Antibody Fv variants against a 4Fe-4S binding protein

The target is a 4Fe-4S binding protein from Bacillota: MAYSISDRCNGCGACKLLCPVSAIDGERKELHQINDLRCINCGVCGRICAQEAVFDEKGQLCSRIPRKQWALPVIDPPSCSACSMCVEICGKHALSISMPTFPGDLQVYAILSDQKACVGCGLCDLICPLGAITMEVPS

The starting Fv, with heavy (HC) and light (LC) chains each numbered sequentially: VH: EVQLVQSGAEVKKPGSSVKVSCKASGYTFTSHVMHWVRQAPGQGLEWIGEIFPLLDAIKYNQKFKDRATLTVDKSTSTAYMELSSLRSEDTAVYYCARIDGGFYEGGFAVWGQGTLVTVSS VL: DIQMTQSPSSVSASVGDRVTITCKASQSIYEYLAWYQQKPGKSPKLLIYKANALDSGVPSRFSDSGSGTDFTLTISSLQPEDFATYFCQQSYLRPYTFGGGTKVEIK

Predicted complex (target, then binder):
Amino acid sequence: MAYSISDRCNGCGACKLLCPVSAIDGERKELHQINDLRCINCGVCGRICAQEAVFDEKGQLCSRIPRKQWALPVIDPPSCSACSMCVEICGKHALSISMPTFPGDLQVYAILSDQKACVGCGLCDLICPLGAITMEVPS
Amino acid sequence: EVQLVQSGAEVKKPGSSVKVSCKASGYTFTSHVMHWVRQAPGQGLEWIGEIFPLLDAIKYNQKFKDRATLTVDKSTSTAYMELSSLRSEDTAVYYCARIDGGFYEGGFAVWGQGTLVTVSS
Amino acid sequence: DIQMTQSPSSVSASVGDRVTITCKASQSIYEYLAWYQQKPGKSPKLLIYKANALDSGVPSRFSDSGSGTDFTLTISSLQPEDFATYFCQQSYLRPYTFGGGTKVEIK
């Protein structure tokens, strides 16, 4: 089963905008629906919903969490090979490869270049082949 | 109903390999990470690794990296864990397990029934 | 690897008793802790995840507290079905690691 949206939904579209895999459909002011074939059960839609209209895959009601409390990816530069897999998987374009500091600098790595775009889904952690990424709640 | 059904118990000789299957039902197999955990008799639980079928993303516990192989068959919704170069200390119950509540925030809410692997001469 | 130190290793208790089990991580794991119940011959059963969220169908007599490194599972009034072994588990860093277990036995 996937996450689901109840009739408490007011159609604000926040969940649709933030979904990292574009699994949510709906028009403004109308009930939104989750495509269970695309849903990866990341929980983003549950954390953002101000109407608390979202149920998880076990049928439990999700609580809204303030966005500043959501986990963010932390990259360990020595472990990173700059393979760009995390950049490519990120549907929110929150990650990039660092810029060389001088011509010929090969010591580049993934960085969280747009922290506000990140939705804390964890796909970058899952895809990293070297274990260079950890999801951490900001202090 | 989400279910994970594992293959039956196996008795193996040292130096051989074992391949445990875990057939999933009641959910979209590719959208969840499958984990493998073992429990030796009288000992605690030990995480072996994980596979996310959607991305073909695999992570291993360093302890098992050279001997464990995690695979999936998406057409049958079945995960496999193969452990090679078996030793007597590999005698354990092997579990597949699935997280609910996100990739890094949840616990293992769904477990297979376990597969006893006994390694003896 | 993050070591999870669980105590006590066993508890003898009677029905109705309050039982407290502690779990200490070797470094901060924030709130990424789960508790499991396991009966002989059975798979582990998830009780609590993310340090305070009860899994579906888990009785409210189970609770936990703590964050960072020190965590406590409490059974407020022990029932006959609660005699089992209990494990903590961290899900913060790979490899995920478990406590050594606490066996709750009939006094």
């Amino acid at each position: 089963m996937a996450y689901s949206i109840s009739d408490r939904c007011n159609g604000c579209g926040a969940c649709k905008l933030l979904c990292p895999v574009s699994a949510i459909d709906g028009e403004r002011k109308e009930l939104h629906q989750i495509n269970d074939l695309r849903c990866i059960n990341c929980g983003v839609c549950g954390r953002i919903c101000a109407q608390e209209a979202v149920f998880d895959e076990k049928g439990q009601l999700c609580s809204r969490i303030p966005r500043k409390q959501w986990a963010l990816p932390v990259i360990d530069p020595p472990s990173c090979s700059a393979c760009s897999m995390c950049v490519e998987i990120c549907g929110k374009h929150a990650l990039s490869i660092s810029m060389p500091t001088f011509p010929g600098d090969l010591q580049v790595y993934a960085i969280l270049s747009d922290q506000k775009a990140c939705v804390g889904c964890g796909l970058c952690d899952l895809i990293c082949p070297l274990g260079a990424i950890t999801m951490e709640v900001p202090s | 109903e989400v279910q994970l059904v594992q293959s039956g118990a196996e008795v193996k000789k040292p130096g051989s390999s074992v391949k445990v299957s875990c057939k999933a039902s009641g959910y979209t197999f590719t959208s969840h990470v499958m984990h493998w955990v073992r429990q030796a008799p009288g000992q605690g639980l030990e995480w072996i690794g994980e596979i996310f079928p959607l991305l073909d993303a695999i992570k291993y516990n360093q302890k098992f990296k050279d001997r464990a192989t995690l695979t999936v068959d998406k057409s049958t919704s079945t995960a496999y864990m193969e452990l090679s170069s078996l030793r007597s200390e590999d005698t354990a119950v092997y579990y597949c397990a699935r997280i609910d509540g996100g990739f890094y925030e949840g616990g293992f809410a769904v477990w297979g029934q376990g597969t006893l692997v006994t390694v003896s001469s | 690897d993050i070591q999870m130190t669980q105590s006590p290793s066993s508890v003898s208790a009677s029905v109705g008793d309050r039982v407290t089990i502690t779990c200490k991580a070797s470094q901060s794991i924030y709130e990424y802790l789960a508790w499991y119940q396991q009966k002989p011959g059975k798979s582990p059963k998830l009780l609590i995840y993310k340090a305070n969220a009860l899994d579906s169908g888990v009785p409210s007599r189970f609770s936990d507290s703590g964050s960072g490194t020190d965590f406590t599972l409490t059974i407020s009034s022990l029932q006959p079905e609660d005699f089992a072994t209990y494990f903590c588990q961290q899900s913060y860093l790979r490899p995920y690691t478990f406590g050594g277990g606490t066996k709750v036995e009939i006094k």

All structures and binding outcomes here are predictions, with no measured affinities behind them.

The first mutant is HC H32Y/G101R/F103R. In the starting design, HC H32 hydrogen-bonds to target N41, the HC G101 backbone bonds to target E57, and HC F103 rests against target I40, C42, L123 and L126. Computed binding goes down sharply, and the complex cannot be modelled reliably. Arginine probably suits that hydrophobic patch poorly, though any of the three mutations could contribute.

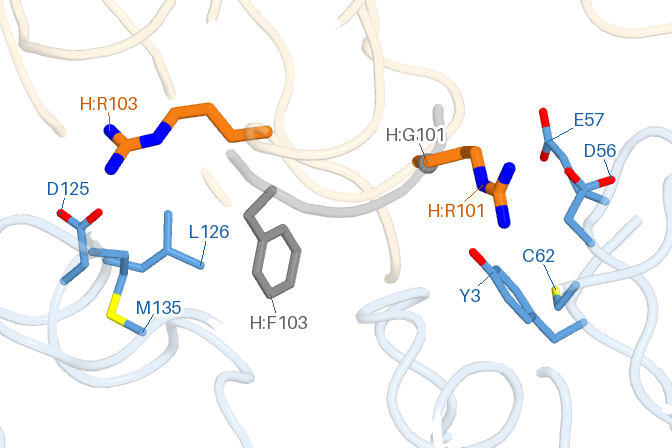
HC F103R/G101R near target E57, D125 and L126, with old side chains gray, new ones orange and target residues blue. Here and below, any dashes link polar atoms that lie close in one sampled model; the discussion ignores those that don't recur across predictions.

HC Y27V/V33W/G101F/F103L changes the same glycine and phenylalanine, along with HC Y27, which grazes target M1, and HC V33, which contacts target L126. This mutant is expected to be a much weaker binder. No dependable structure emerges, so crowding by the new aromatic rings is only a possibility.

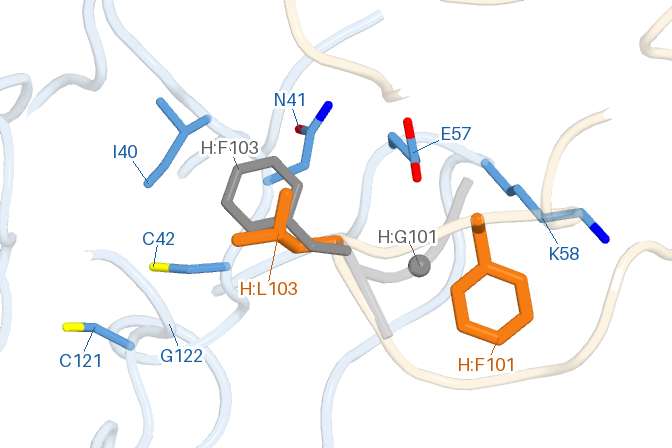
HC F103L/G101F near target I40, C42 and E57.

Next comes HC I99Q/D100W with LC Y49H/D55Y. HC D100 lies against target K58 and near the like-charged target E57, while LC D55 forms a salt bridge with target K58. HC I99 and LC Y49 only brush target E57 and Q60, respectively. The mutant outperforms the start in silico and becomes the current lead. HC W100 packs against target E57 and K58, and LC Y55 against target K58; the other two new residues make no stable contact. Added packing or reduced repulsion may help, but no single mutation can be credited.

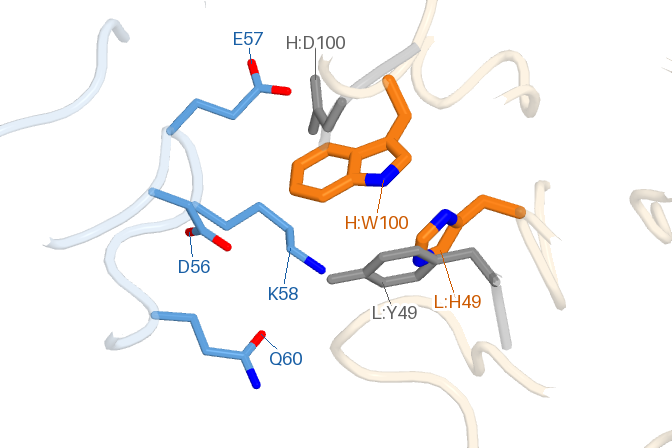
HC D100W and LC Y49H near target D56, E57, K58 and Q60.

LC K50F replaces a lysine with no lasting target contact. Computed binding goes down. The new ring reaches target V137, but HC Y104 gives up target G120 and G122 and bonds to target R47 instead. That rearrangement may cost more than the new contact provides.

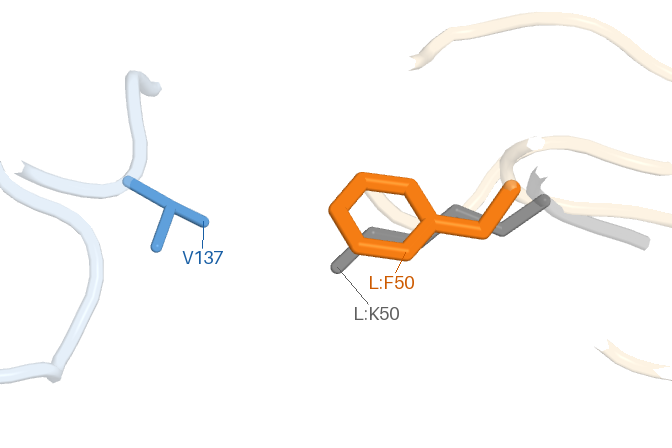
LC K50F beside target V137.

LC H49Y restores the framework tyrosine in place of a histidine that has no regular partner on the target. It is predicted to improve binding, and this mutant becomes the current lead. The tyrosine makes no steady contact either. Elsewhere, HC H32 regains packing with target N41 while other contacts lapse, so the contacts do not clearly explain the gain.

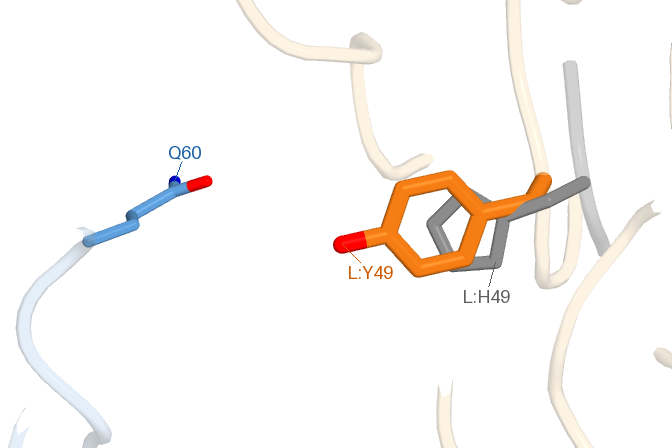
LC H49Y near target Q60.

HC W100K/G102H/Y104S is combined with LC Y30K. HC W100 covers target D56, E57 and K58, and HC Y104 touches target A71, G120, G122 and M135. HC G102 skims target N41 and C42, as LC Y30 does target E136. The mutant badly underperforms in silico and has no trustworthy pose. Losing so much aromatic surface at once is a plausible cause.

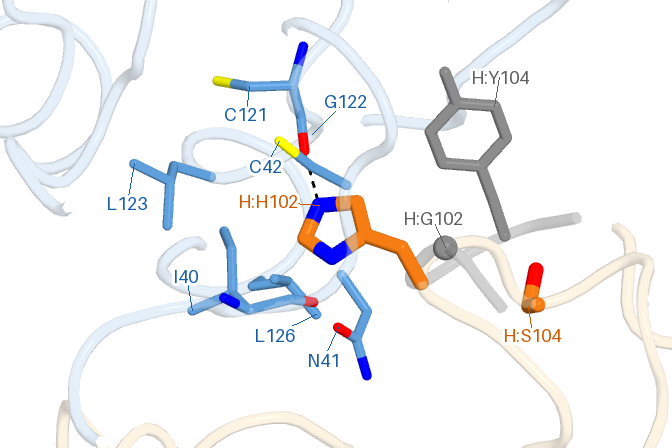
HC G102H/Y104S near target N41, C42 and G122.

HC F103Y adds a hydroxyl to the ring lying against target I40, G122, L123 and L126. The result is expected to be a weaker binder. The tyrosine hydrogen-bonds to target D125 and keeps target L126 but leaves the rest of the patch, suggesting that this site prefers a wholly nonpolar ring.

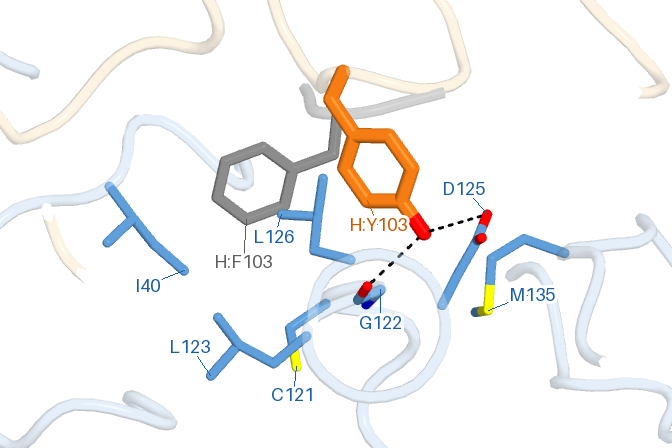
HC F103Y among target I40, L123, D125 and L126.

In HC F52M/G101M with LC Y30Q/Y92H, the main contacts at stake are HC F52 on target L126 and LC Y92 on target T134 and E136. HC G101 and LC Y30 lightly touch target N41 and E136, respectively. Computed binding drops steeply, with no reliable placement of the Fv. Lost ring packing or a less flexible HC loop could be responsible.

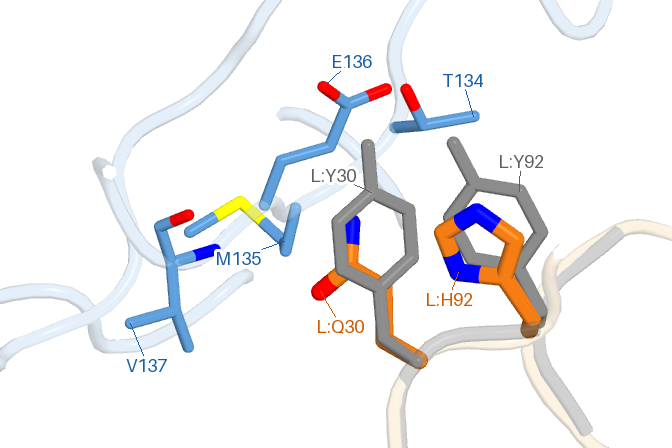
LC Y92H/Y30Q, overlaid on the earlier design's pose, near target T134 through V137.

LC R94S replaces the arginine that forms a salt bridge with target D125. This mutation alone is predicted to impair binding severely, and no convincing complex results. Serine is short and neutral, so the arginine's reach and charge probably help anchor the Fv.

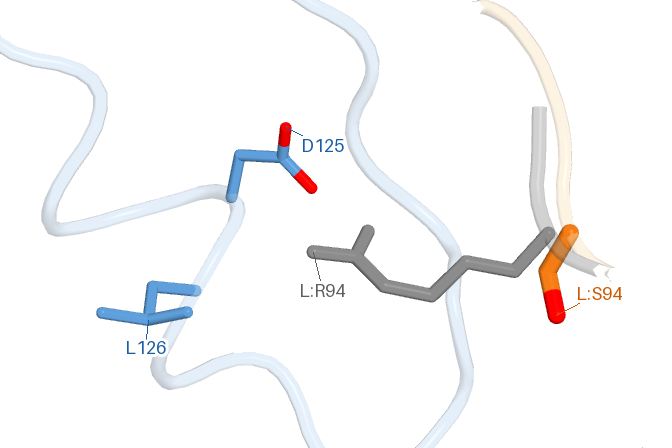
LC R94S, overlaid on the earlier design's pose, near target D125 and L126.

HC E50D/G102S comes with LC Y32D. HC E50 grazes target L126, HC G102 grazes target N41 and C42, and LC Y32 hydrogen-bonds to the target M135 backbone. A far weaker binder is expected, and its pose is uncertain. One possible cost is an added negative charge near target E136.

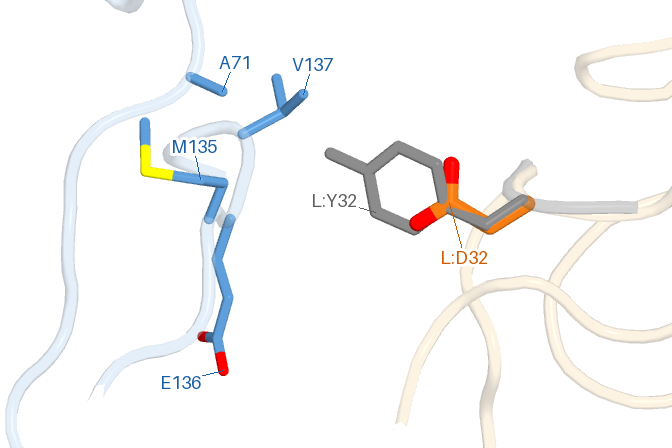
LC Y32D, overlaid on the earlier design's pose, near target M135, E136 and V137.

HC G107S adds a small side chain at a CDR-H3 position that makes no consistent target contact. Computed binding goes down a long way. The serine also stays clear of the target, while HC Y104 loses packing with target G122, LC Y92 loses it with target E136, and contacts form with target I40 and N41. These shifts hardly explain so large an effect; the loop may need a backbone shape that glycine allows.

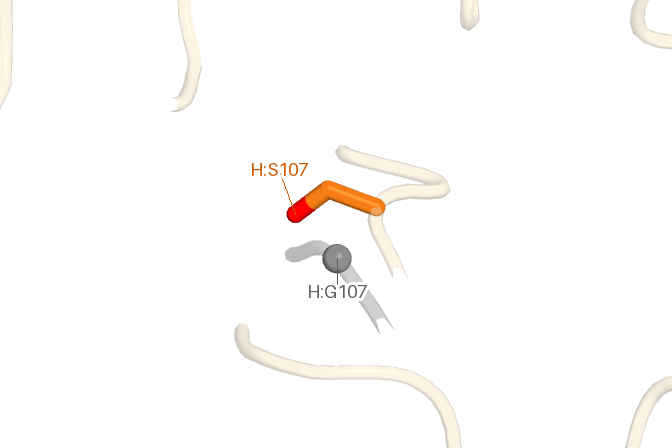
HC G107S, with no target residue close enough to draw.

The next mutant is HC T28R/H32N/W100Y with LC S56T. HC T28 brushes target D36, HC H32 bonds to target N41, HC W100 spans target D56 through K58, and LC S56 touches target K58. It underperforms the current lead in silico. New hydrogen bonds reach target L37, D56 and Q60, but HC N32 scarcely meets target N41. That loss may outweigh the added bonds, which must compete with water.

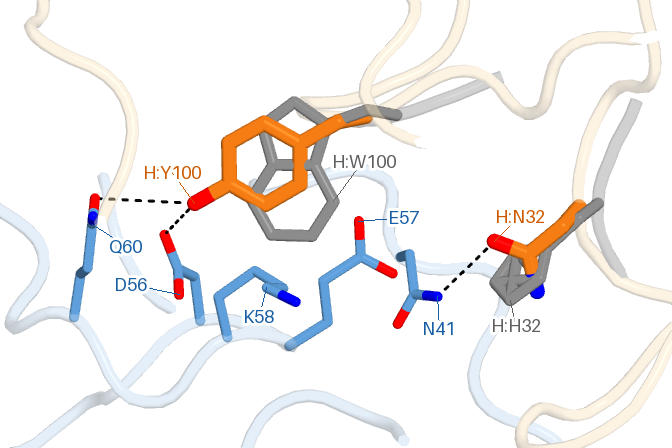
HC W100Y/H32N near target N41, D56, E57 and Q60.

HC V33L/W100D/Y104I alters the valine on target L126, the tryptophan on target D56 through K58, and the tyrosine on target A71, G120, G122 and M135. Computed binding goes up, making this the current lead. HC L33 only grazes target L126, HC I104 keeps just target M135, and HC D100 again faces the like-charged target E57, so the direct contacts do not explain the gain. The backbones of HC S31 and HC G101 now bond to target N41 and E57, respectively, hinting that the mutations together let the loops settle better.

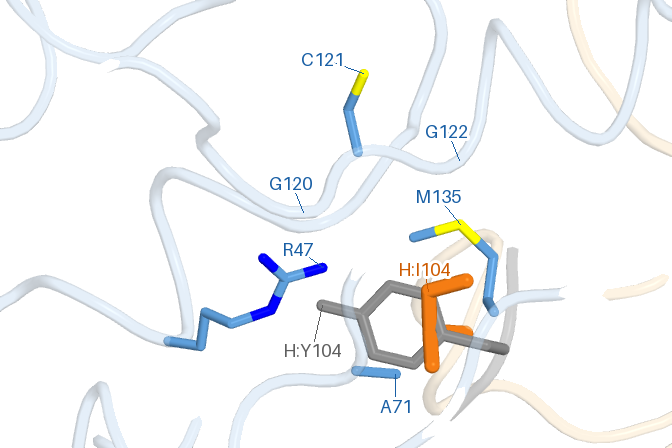
HC Y104I, with the old binder overlaid on the new pose, near target A71, G120 and M135.

HC D100Y is paired with LC L54F/R94K. HC D100 contacts target E57, the LC L54 backbone bonds to target Q60, and LC R94 bridges to target D125. The combination is predicted to impair binding greatly. HC Y100 gains contacts with target D56 and K58, and both LC interactions survive. However, the bonds from HC G101 to target E57 and LC Y49 to target Q60 disappear, and HC F103 leaves target L123. These indirect losses may matter, and lysine may be an imperfect substitute for arginine.

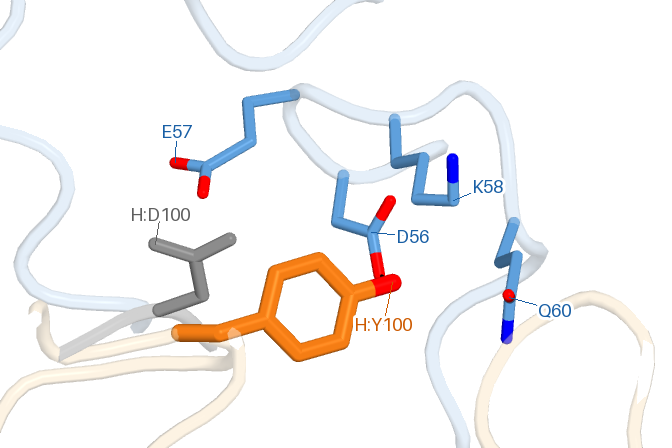
HC D100Y near target D56, E57, K58 and Q60.

HC F103Y is now made in the current lead, where the phenylalanine contacts target I40, N41, C42, L123 and L126. It underperforms by a wide margin in silico. The tyrosine keeps those contacts and even bonds to the target I40 backbone, although HC S31 loses its backbone bond to target N41. Again, a hydroxyl in nonpolar surroundings is a likely cost.

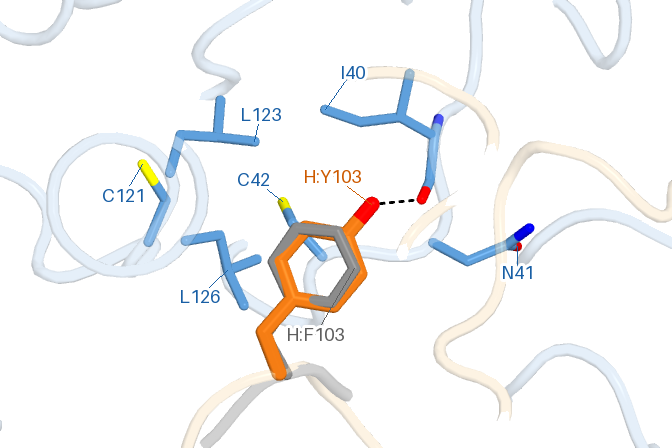
HC F103Y among target I40, C42, L123 and L126.

HC S31K/H32Y is joined by LC A53I/Y92L. Both HC residues hydrogen-bond to target N41, LC A53 skims target Q60, and LC Y92 engages target E136 and V137. This mutant is expected to be a much weaker binder. HC K31 bonds to the backbone of target D36, L37 and C39, HC Y32 to that of target M1, and LC I53 touches target S63. Meanwhile LC L92 hardly reaches the target and LC Y49 loses its bond to target Q60, losses that may exceed the gains.

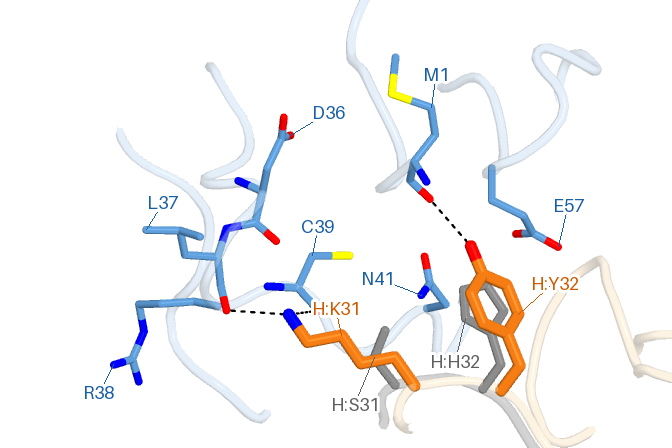
HC S31K/H32Y near target M1, D36, L37, C39 and N41.

The best design overall carries HC V33L/I99Q/Y104I and LC D55Y, and is expected to be a far stronger binder than the start: VH: EVQLVQSGAEVKKPGSSVKVSCKASGYTFTSHLMHWVRQAPGQGLEWIGEIFPLLDAIKYNQKFKDRATLTVDKSTSTAYMELSSLRSEDTAVYYCARQDGGFIEGGFAVWGQGTLVTVSS VL: DIQMTQSPSSVSASVGDRVTITCKASQSIYEYLAWYQQKPGKSPKLLIYKANALYSGVPSRFSDSGSGTDFTLTISSLQPEDFATYFCQQSYLRPYTFGGGTKVEIK

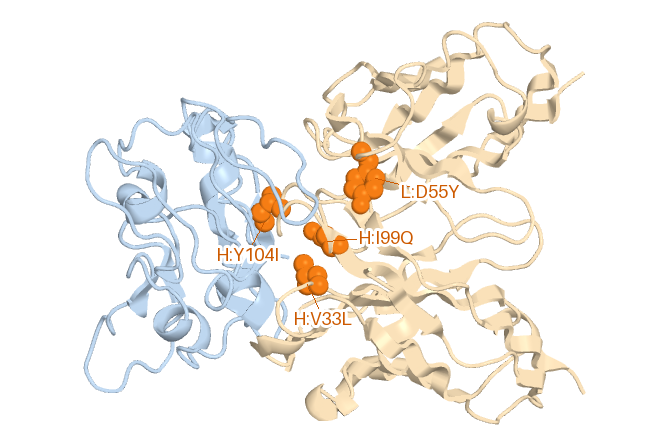
The whole final complex, with the target pale blue, the binder pale orange and side chains that differ from the start as orange spheres.

The predictions favor a nonpolar ring at HC F103 against target I40, C42, L123 and L126, and arginine at LC 94 opposite target D125. Single mutations support both, as they do glycine at HC 107, tyrosine at LC 49 and lysine over phenylalanine at LC 50. Less directly, the models favor the polar HC S31 and HC H32 at target N41, aromatic rings at HC F52, LC Y32 and LC Y92, a hydrophobic HC 104 on target M135, HC K59 bonding to the target backbone, and acidic HC E105 opposite target R47. They argue against a hydroxyl at HC 103 and, more tentatively, against side chains at HC G101 and HC G102. Extra hydrogen bonds at the rim bring no predicted benefit when these established contacts weaken.